# Reshaping a nanobody against a DUF3617 protein

The target was a DUF3617 domain-containing protein from Comamonadaceae.

Target sequence: MRKLLFTACLLMAAPLLQAAGESAPANAPPLTGTWSWSLFGGSCTETWQYRSNRTVLSTSGQEVAEKTYEVAKLPDANGFYKLVETVVRQNDKKDCSGALLEGPGEQITRFIQFSPQRDKMLVCEKASLQACFGPVSKME

Starting nanobody, numbered sequentially along the chain: QLQLVESGGGLVQAGGSLRLSCTASGSKYPMGWFRQGPGKEREFVAYISSDGDITYYADSVKGRFTISRDNAKNTLYLQMNSLKSEDTAVYYCAAIKHARRPIDVWGKGTRVTVSS

A model of the two together, with the target as the first chain:
Amino acid sequence: MRKLLFTACLLMAAPLLQAAGESAPANAPPLTGTWSWSLFGGSCTETWQYRSNRTVLSTSGQEVAEKTYEVAKLPDANGFYKLVETVVRQNDKKDCSGALLEGPGEQITRFIQFSPQRDKMLVCEKASLQACFGPVSKME
Amino acid sequence: QLQLVESGGGLVQAGGSLRLSCTASGSKYPMGWFRQGPGKEREFVAYISSDGDITYYADSVKGRFTISRDNAKNTLYLQMNSLKSEDTAVYYCAAIKHARRPIDVWGKGTRVTVSS
Repeated sequence: MRKLLFTACLLMAAPLLQAAGESAPANAPPLTGTWSWSLFGGSCTETWQYRSNRTVLSTSGQEVAEKTYEVAKLPDANGFYKLVETVVRQNDKKDCSGALLEGPGEQITRFIQFSPQRDKMLVCEKASLQACFGPVSKME
Repeated sequence: QLQLVESGGGLVQAGGSLRLSCTASGSKYPMGWFRQGPGKEREFVAYISSDGDITYYADSVKGRFTISRDNAKNTLYLQMNSLKSEDTAVYYCAAIKHARRPIDVWGKGTRVTVSS
């Protein structure tokens, strides 16, 4: 009758998972994971799956691209982390805006700020609050 | 200089149809329709890519509205069917130069009133 009873049983195994290794440094960008946001009233979704091996899988509309990334370990004075992505391969489909990537080797520079809860981020063209999009939400 | 001129608005009874047009001299951009109802913020209605092969619709208009374009005539269309009172708004066409940035090229708007 109550679905919450399933979670109680799973918690008995949780102690083994709580020792899941090192925590990130306090100032490290919490970028690893999958992030999404939507355009055009929710009609087109963009996702970024940042992996610990410095790769990212990005999707936007029909576009799918594999990229490498470098992100600053510390934010600047205004709380922005510089993020540089480099395209490795793409499926040559249009993104949500109808644009195509230029091709392998294209670099895309972003400046990101995280929310205090670290579950949202603003993505900006410069290390300022001008020309930003978001908030981009972390998926789990 | 990109200029956008909407037309085709008017008064229509609920359940009726109306076709909006937007002429855009020299437009090469993706285009969209937006609307602003009384006391509301401007909201997205429909999007079409520059070559017309990709379209998006707000959930509130899916299946009732169709966006299209004729690039030879530099004209954007919105066919609105099965109109409801909540569709009453000023409708704007827009050039979408950058999907992630604020739109700064708008038409003057055309008023659509749906009477019940």

All structures here were computed rather than measured, so read every effect on binding as a prediction.

## Round 1: P102→I

The binder's P102, in CDR3, had no lasting contact with the target. With isoleucine there, the nanobody was more likely to bind, by the model, and the replacement was kept.

I102 packed against target E125, A131 and C132. The pose shifted, bringing binder R101 onto target W37 and L39, while binder R100 left both its salt bridge with target E46 and the like charge of target R110. The added nonpolar packing probably helped, perhaps along with a backbone freed from proline.

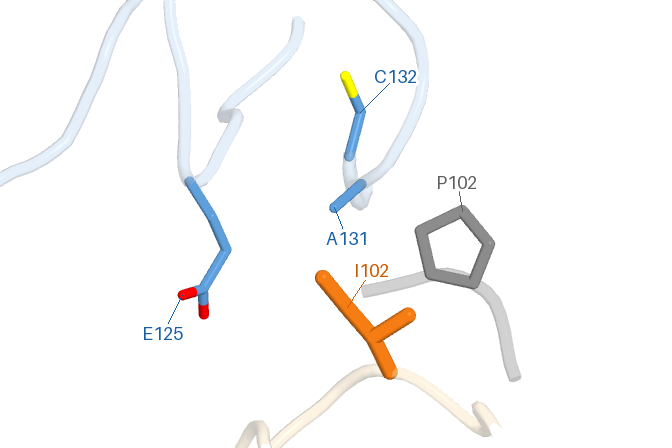
P102→I beside target E125, A131 and C132 (blue), with the old side chain (gray) overlaid on the pose of the new one (orange). In every panel, a dashed line is a polar contact in that particular model; the text goes by what most predictions agree on, which may be fewer bonds.

## Round 2: K28→T + S49→N + K97→R

Binder K28 in CDR1 and K97 in CDR3 made no consistent contact, and S49 in CDR2 only grazed target S97 and G98. The model judged this variant less likely to bind than the best design so far, and it was dropped. The new residues made no additional contacts, so the interface does not explain the loss.

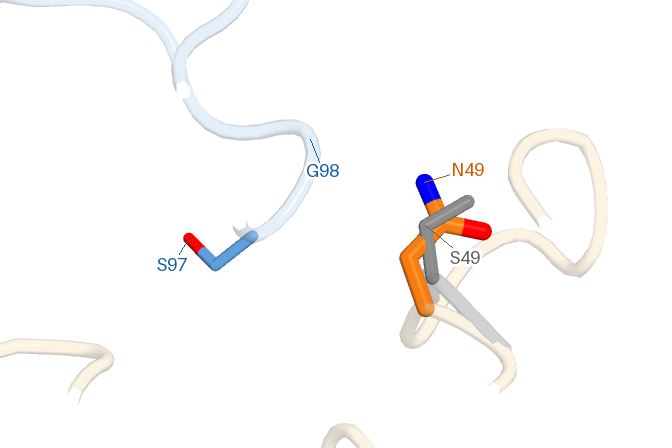
S49→N next to target S97 and G98.

## Round 3: H98→P

The binder's H98, in CDR3, had no regular partner on the target. Proline made binding far less likely in the model and was discarded. No reliable pose emerged. Proline restricts the backbone and removes an amide hydrogen, so it may have distorted the loop that presents the neighbouring side chains.

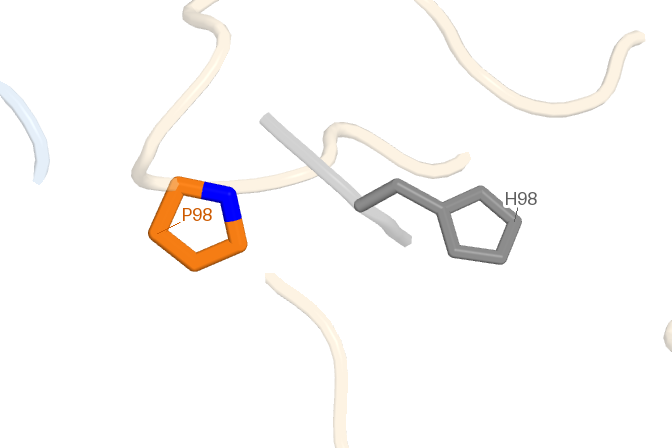
H98→P laid onto the earlier pose, with no target residue near enough to draw.

## Round 4: R101→V

Binder R101 lay against target W37, L39, E46 and F133, forming a salt bridge with E46 close to the positive R110. The valine variant was less likely to bind, by the model, and was set aside.

V101 held no steady contact. Binder R100 took over the bridge to target E46, and binder H98 reached target E125, but these apparently did not make up for the lost packing.

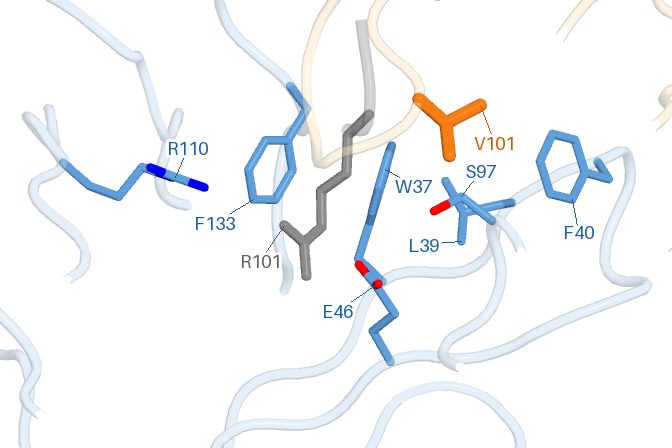
R101→V with target W37, L39, E46, R110 and F133.

## Round 5: D53→E + R101→E

Binder D53 in CDR2 paired with target K94, while R101 covered the target's W37, L39 and F133 and paired with its E46. Binding became less likely, by the model, and neither glutamate was kept.

E53 preserved its salt bridge. In a shifted pose, E101 rested on target L39 and F40 and hydrogen-bonded to the F40 backbone. An acid may be unwelcome near target E46, though the two replacements were not separated.

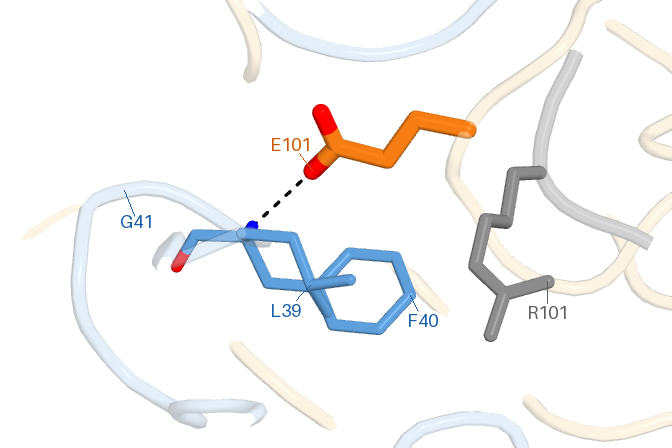
R101→E near target L39, F40 and G41, with the old binder overlaid on the new pose.

## Round 6: H98→P + A99→R

Neither H98 nor A99 of the binder was in stable contact with the target. The model found this variant about as likely to bind as the best design so far, which stayed in place.

P98 made no lasting contact, but R99 formed salt bridges with target E63 and D95, packed against target D95, A99 and L101, and hydrogen-bonded to the target's A99 backbone. Since the same proline alone had been very costly, the arginine appears to have compensated by reaching this acidic patch.

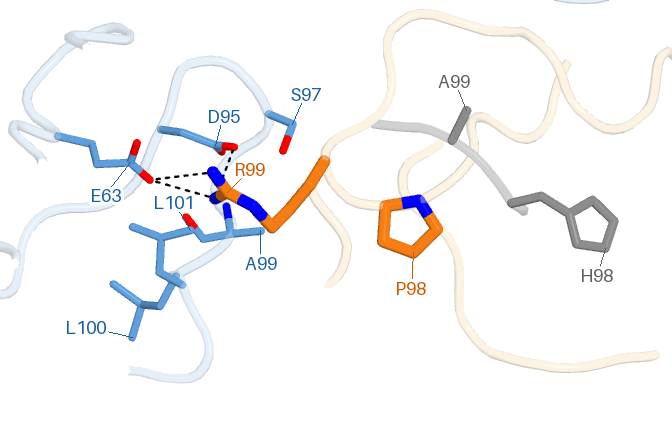
H98→P + A99→R with target E63, D95, A99 and L101, the old binder overlaid on the new pose.

## Round 7: P30→G + R101→G

Binder P30 in CDR1 had no steady contact, and R101 still lay across target W37, L39, E46 and F133, near R110. With both glycines, the design was more likely to bind, by the model, and became the best design so far.

The pose moved: G101 merely brushed target L39, and binder R100 settled on target W48, near the positive K67 and R110. These contacts do not readily explain the gain. Valine at 101 had hurt, so simply removing arginine seems insufficient; backbone freedom at either glycine may have let the loops seat better.

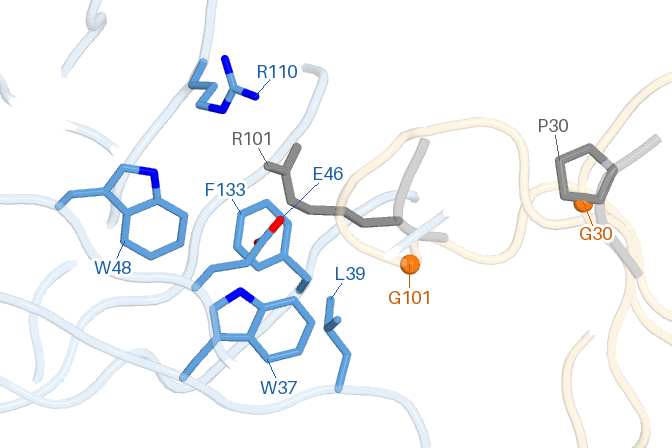
P30→G + R101→G with target W37, L39, E46, W48, R110 and F133.

## Round 8: Y47→L + R100→F + I102→F

Binder Y47, at the edge of CDR2, packed against target F40 and S97 and hydrogen-bonded to the S97 backbone. R100 touched target E46, W48 and F133, and I102 touched target A131 and F133. By the model, this combination was far less likely to bind, and it was rejected.

The nanobody could not be placed with confidence. Leucine cannot supply tyrosine's hydrogen bond, and the phenylalanines may have crowded CDR3, but the blame cannot be apportioned.

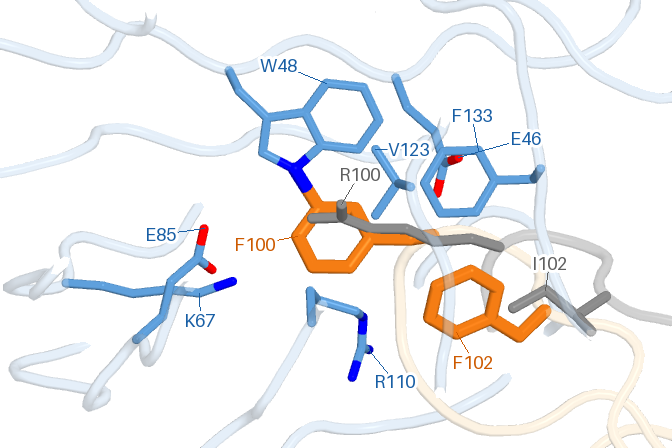
R100→F + I102→F with target E46, W48, R110 and F133.

## Round 9: A99→W + R100→K

Binder A99 only skimmed target E46, D95, S97 and A99, while R100 bridged to target E46 and leaned on W48 and F133. The modelled likelihood of binding hardly changed, and the pair was not adopted.

W99 packed against target D95 but had no charge to offer it. K100 retained target E46 and F133 and lost W48. Small gains and losses may have cancelled.

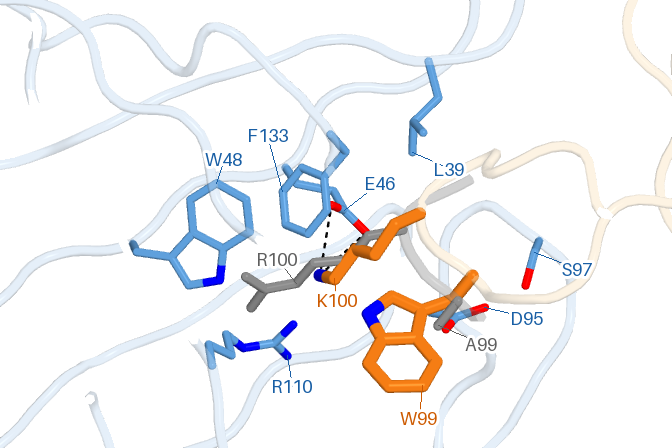
A99→W + R100→K among target E46, W48, D95 and F133.

## Round 10: R100→P + G101→T

Binder R100 held its salt bridge to target E46 close to the like charges of K67 and R110, and G101 lightly touched target L39. The variant came out about equally likely to bind in the model and was not carried forward.

P100 packed against target R110 and F133, and T101 against target L39 and F40. The lost bridge may have been worth little amid those positive charges, or the new packing may have offset it.

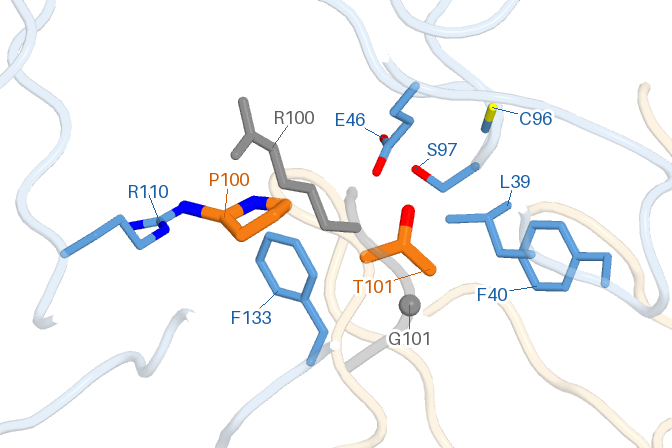
R100→P + G101→T with target L39, F40, R110 and F133.

## Round 11: Y56→W

Binder Y56, at the far end of CDR2, lay on target F40, S43, C44 and C96 and hydrogen-bonded to the C96 backbone. Tryptophan left the design about as likely to bind, by the model, so tyrosine stayed.

W56 kept the hydrogen bond and most of the packing, and the binder's Y57 backbone gained a bond to target S43. Either aromatic hydrogen-bond donor seemed to suit this site.

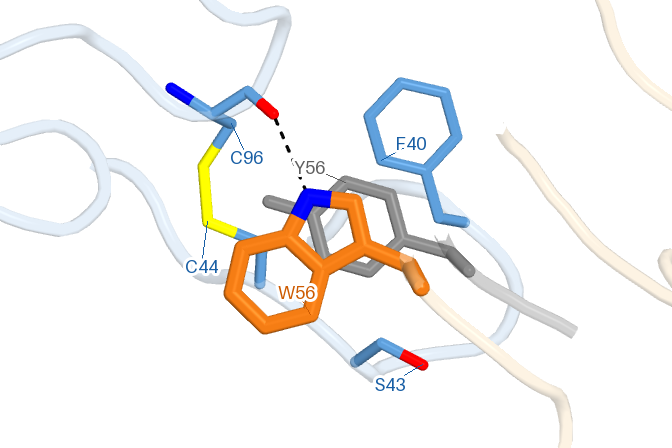
Y56→W against target F40, S43, C44 and C96.

## Round 12: K97→R + A99→R

In the current pose, binder K97 formed a salt bridge with target E125, and binder A99 scarcely reached target D95 and its neighbours. The model made this variant more likely to bind, and both arginines were carried forward.

R97 maintained the E125 bridge. R99 added salt bridges with target E63 and D95 and packed against D95 and L101. Taken with round 6, this points to R99 as the likelier source of the gain, its long, positive side chain reaching acids that alanine could not engage.

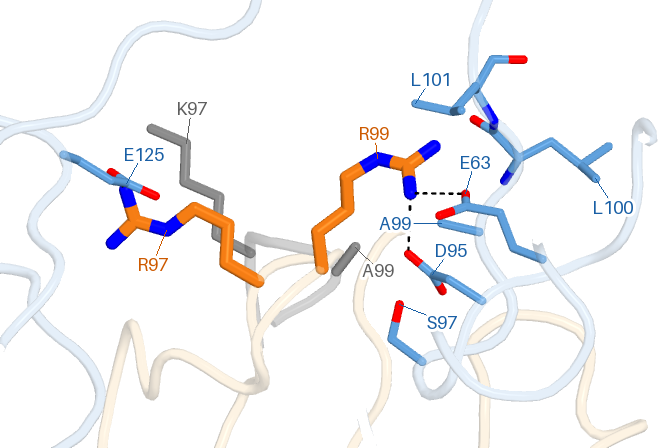
K97→R + A99→R with target E63, D95, L101 and E125.

## Round 13: S49→N + I54→V + R100→T

In CDR2, binder S49 grazed target S97 and G98, and I54 rested on target K94. Binder R100 still contacted target E46, W48 and F133, near K67 and R110. This design was far more likely to bind, by the model, and all three replacements were kept.

N49 hydrogen-bonded to the backbone of target G98, and both N49 and V54 packed against that glycine. T100 retained target F133, and binder H98 gained contact with target S97. A closer fit to the target loop and relief of charge repulsion are both plausible reasons. No replacement was isolated, and N49 had not made this bond in round 2, so its setting probably mattered.

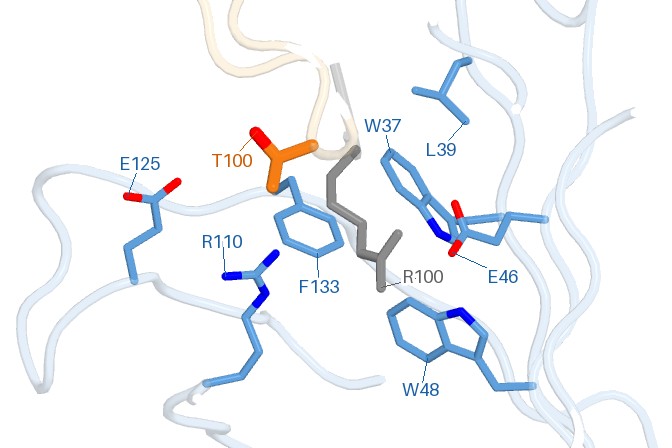
R100→T with target E46, W48, R110 and F133.

## Round 14: N49→D + R99→T

Binder N49 bonded to the target's G98 backbone, and R99 bridged to target E63 and D95. Replacing them made binding far less likely in the model, and the variant was dropped.

D49 gained a salt bridge with target K94 but lost the backbone bond, and T99 hardly reached the target. Binder V54 and H98 also lost their packing on target G98 and S97. The new charge pair apparently could not repay a looser hold on this loop.

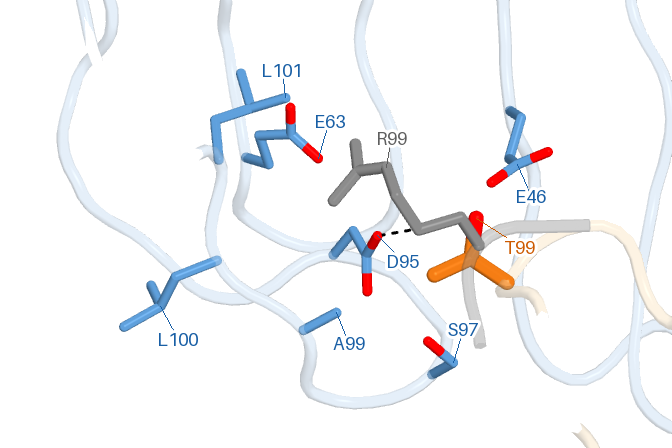
R99→T with target E46, E63, D95, S97 and L101.

## Round 15: Y47→A + D51→K + R99→Y

Binder Y47 sat on target F40 and S97, D51 paired with target K94, and R99 paired with target E63 and D95. The result was far less likely to bind, by the model, and the best design so far stood.

There was no trustworthy pose to inspect. Any of the three could have hurt: alanine removed an aromatic contact, lysine put a positive charge where target K94 had met an acid, and tyrosine gave up the arginine's salt bridges.

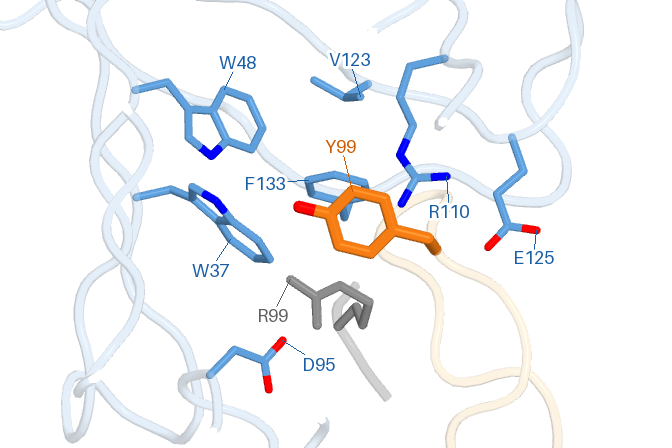
R99→Y laid onto the earlier pose, with target W37, D95, R110, E125 and F133.

## Round 16: R97→K + R99→S

Binder R97 was paired with target E125, while R99 engaged target E63, D95 and L101. The model rated this variant far less likely to bind, so both arginines remained.

K97 still bridged to target E125, whereas S99 kept only a hydrogen bond from its backbone to target S97. Because lysine preserved the contact at 97, the loss most plausibly came from position 99.

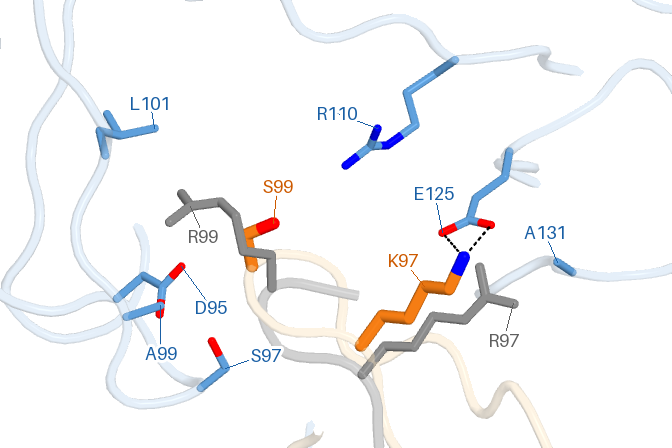
R97→K + R99→S with target D95, S97, L101 and E125.

## Round 17: H98→T + R99→A

Binder H98 now packed against target S97 and A99, next to the salt bridges from R99 to target E63 and D95. Binding was far less likely, by the model, and the pair was rejected.

T98 only brushed the histidine's partners, binder A99 kept just the backbone bond to target S97, and binder D51 lost its bridge to target K94. Every variant that removed R99 had fared much worse, which suggests an anchoring role, although each carried other replacements too.

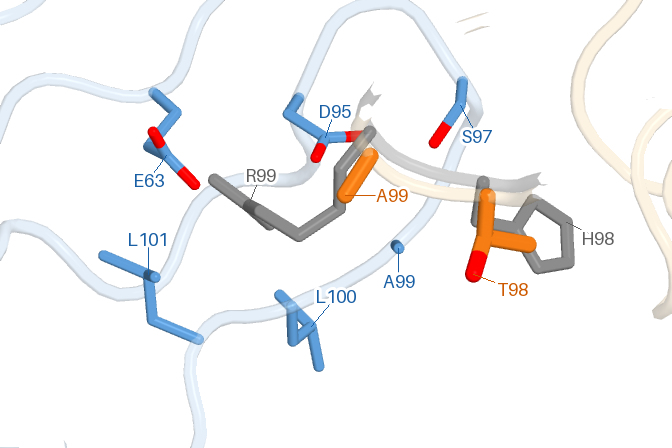
H98→T + R99→A with target E63, D95, S97, A99 and L101.

## What this target wants from a binder

The best design overall came from round 13 and carried P30→G + S49→N + I54→V + K97→R + A99→R + R100→T + R101→G + P102→I. By the model, it was far more likely to bind than the starting nanobody, and its interface was confidently predicted.

Final sequence: QLQLVESGGGLVQAGGSLRLSCTASGSKYGMGWFRQGPGKEREFVAYINSDGDVTYYADSVKGRFTISRDNAKNTLYLQMNSLKSEDTAVYYCAAIRHRTGIIDVWGKGTRVTVSS

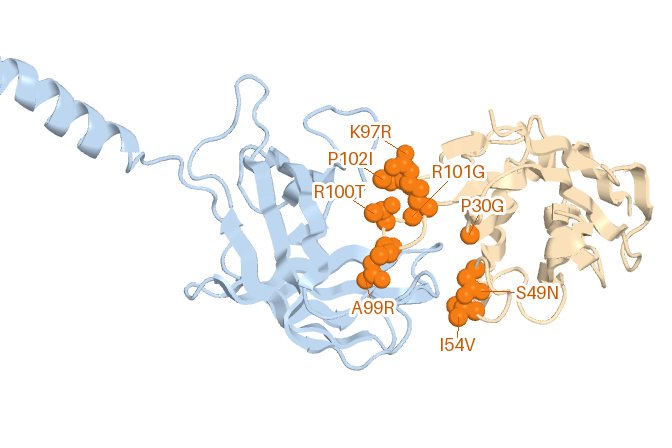
The final complex, with the target in pale blue, the binder in pale orange and the side chains that differ from the start as orange spheres.

The predictions favored a binder that grips the target loop from K94 to L101 with matching charges and close packing. That meant arginine at binder 99 for target E63 and D95, and acids at binder 51 and 53 for target K94. Binder N49 and V54 fitted against target G98, and binder H98 against target S97 and A99.

Beside that loop, the binder's aromatic F44, Y47 and Y56 gathered around target F40, with the tyrosines also bonding to the target backbone. Tryptophan served about equally at 56. Elsewhere, the favored design placed a positive residue at binder 97 for target E125 and a hydrophobic isoleucine at 102 against target A131, C132 and F133. Binder 100 packed against target F133 without needing a charge, and glycines at 30 and 101 were favored as a pair.

The predictions argued against short or uncharged replacements for binder R99, proline alone at 98 and valine at 101. They also disfavored combinations that put an acid at binder 49 or 101, removed the ring of Y47 or reversed the charge of D51.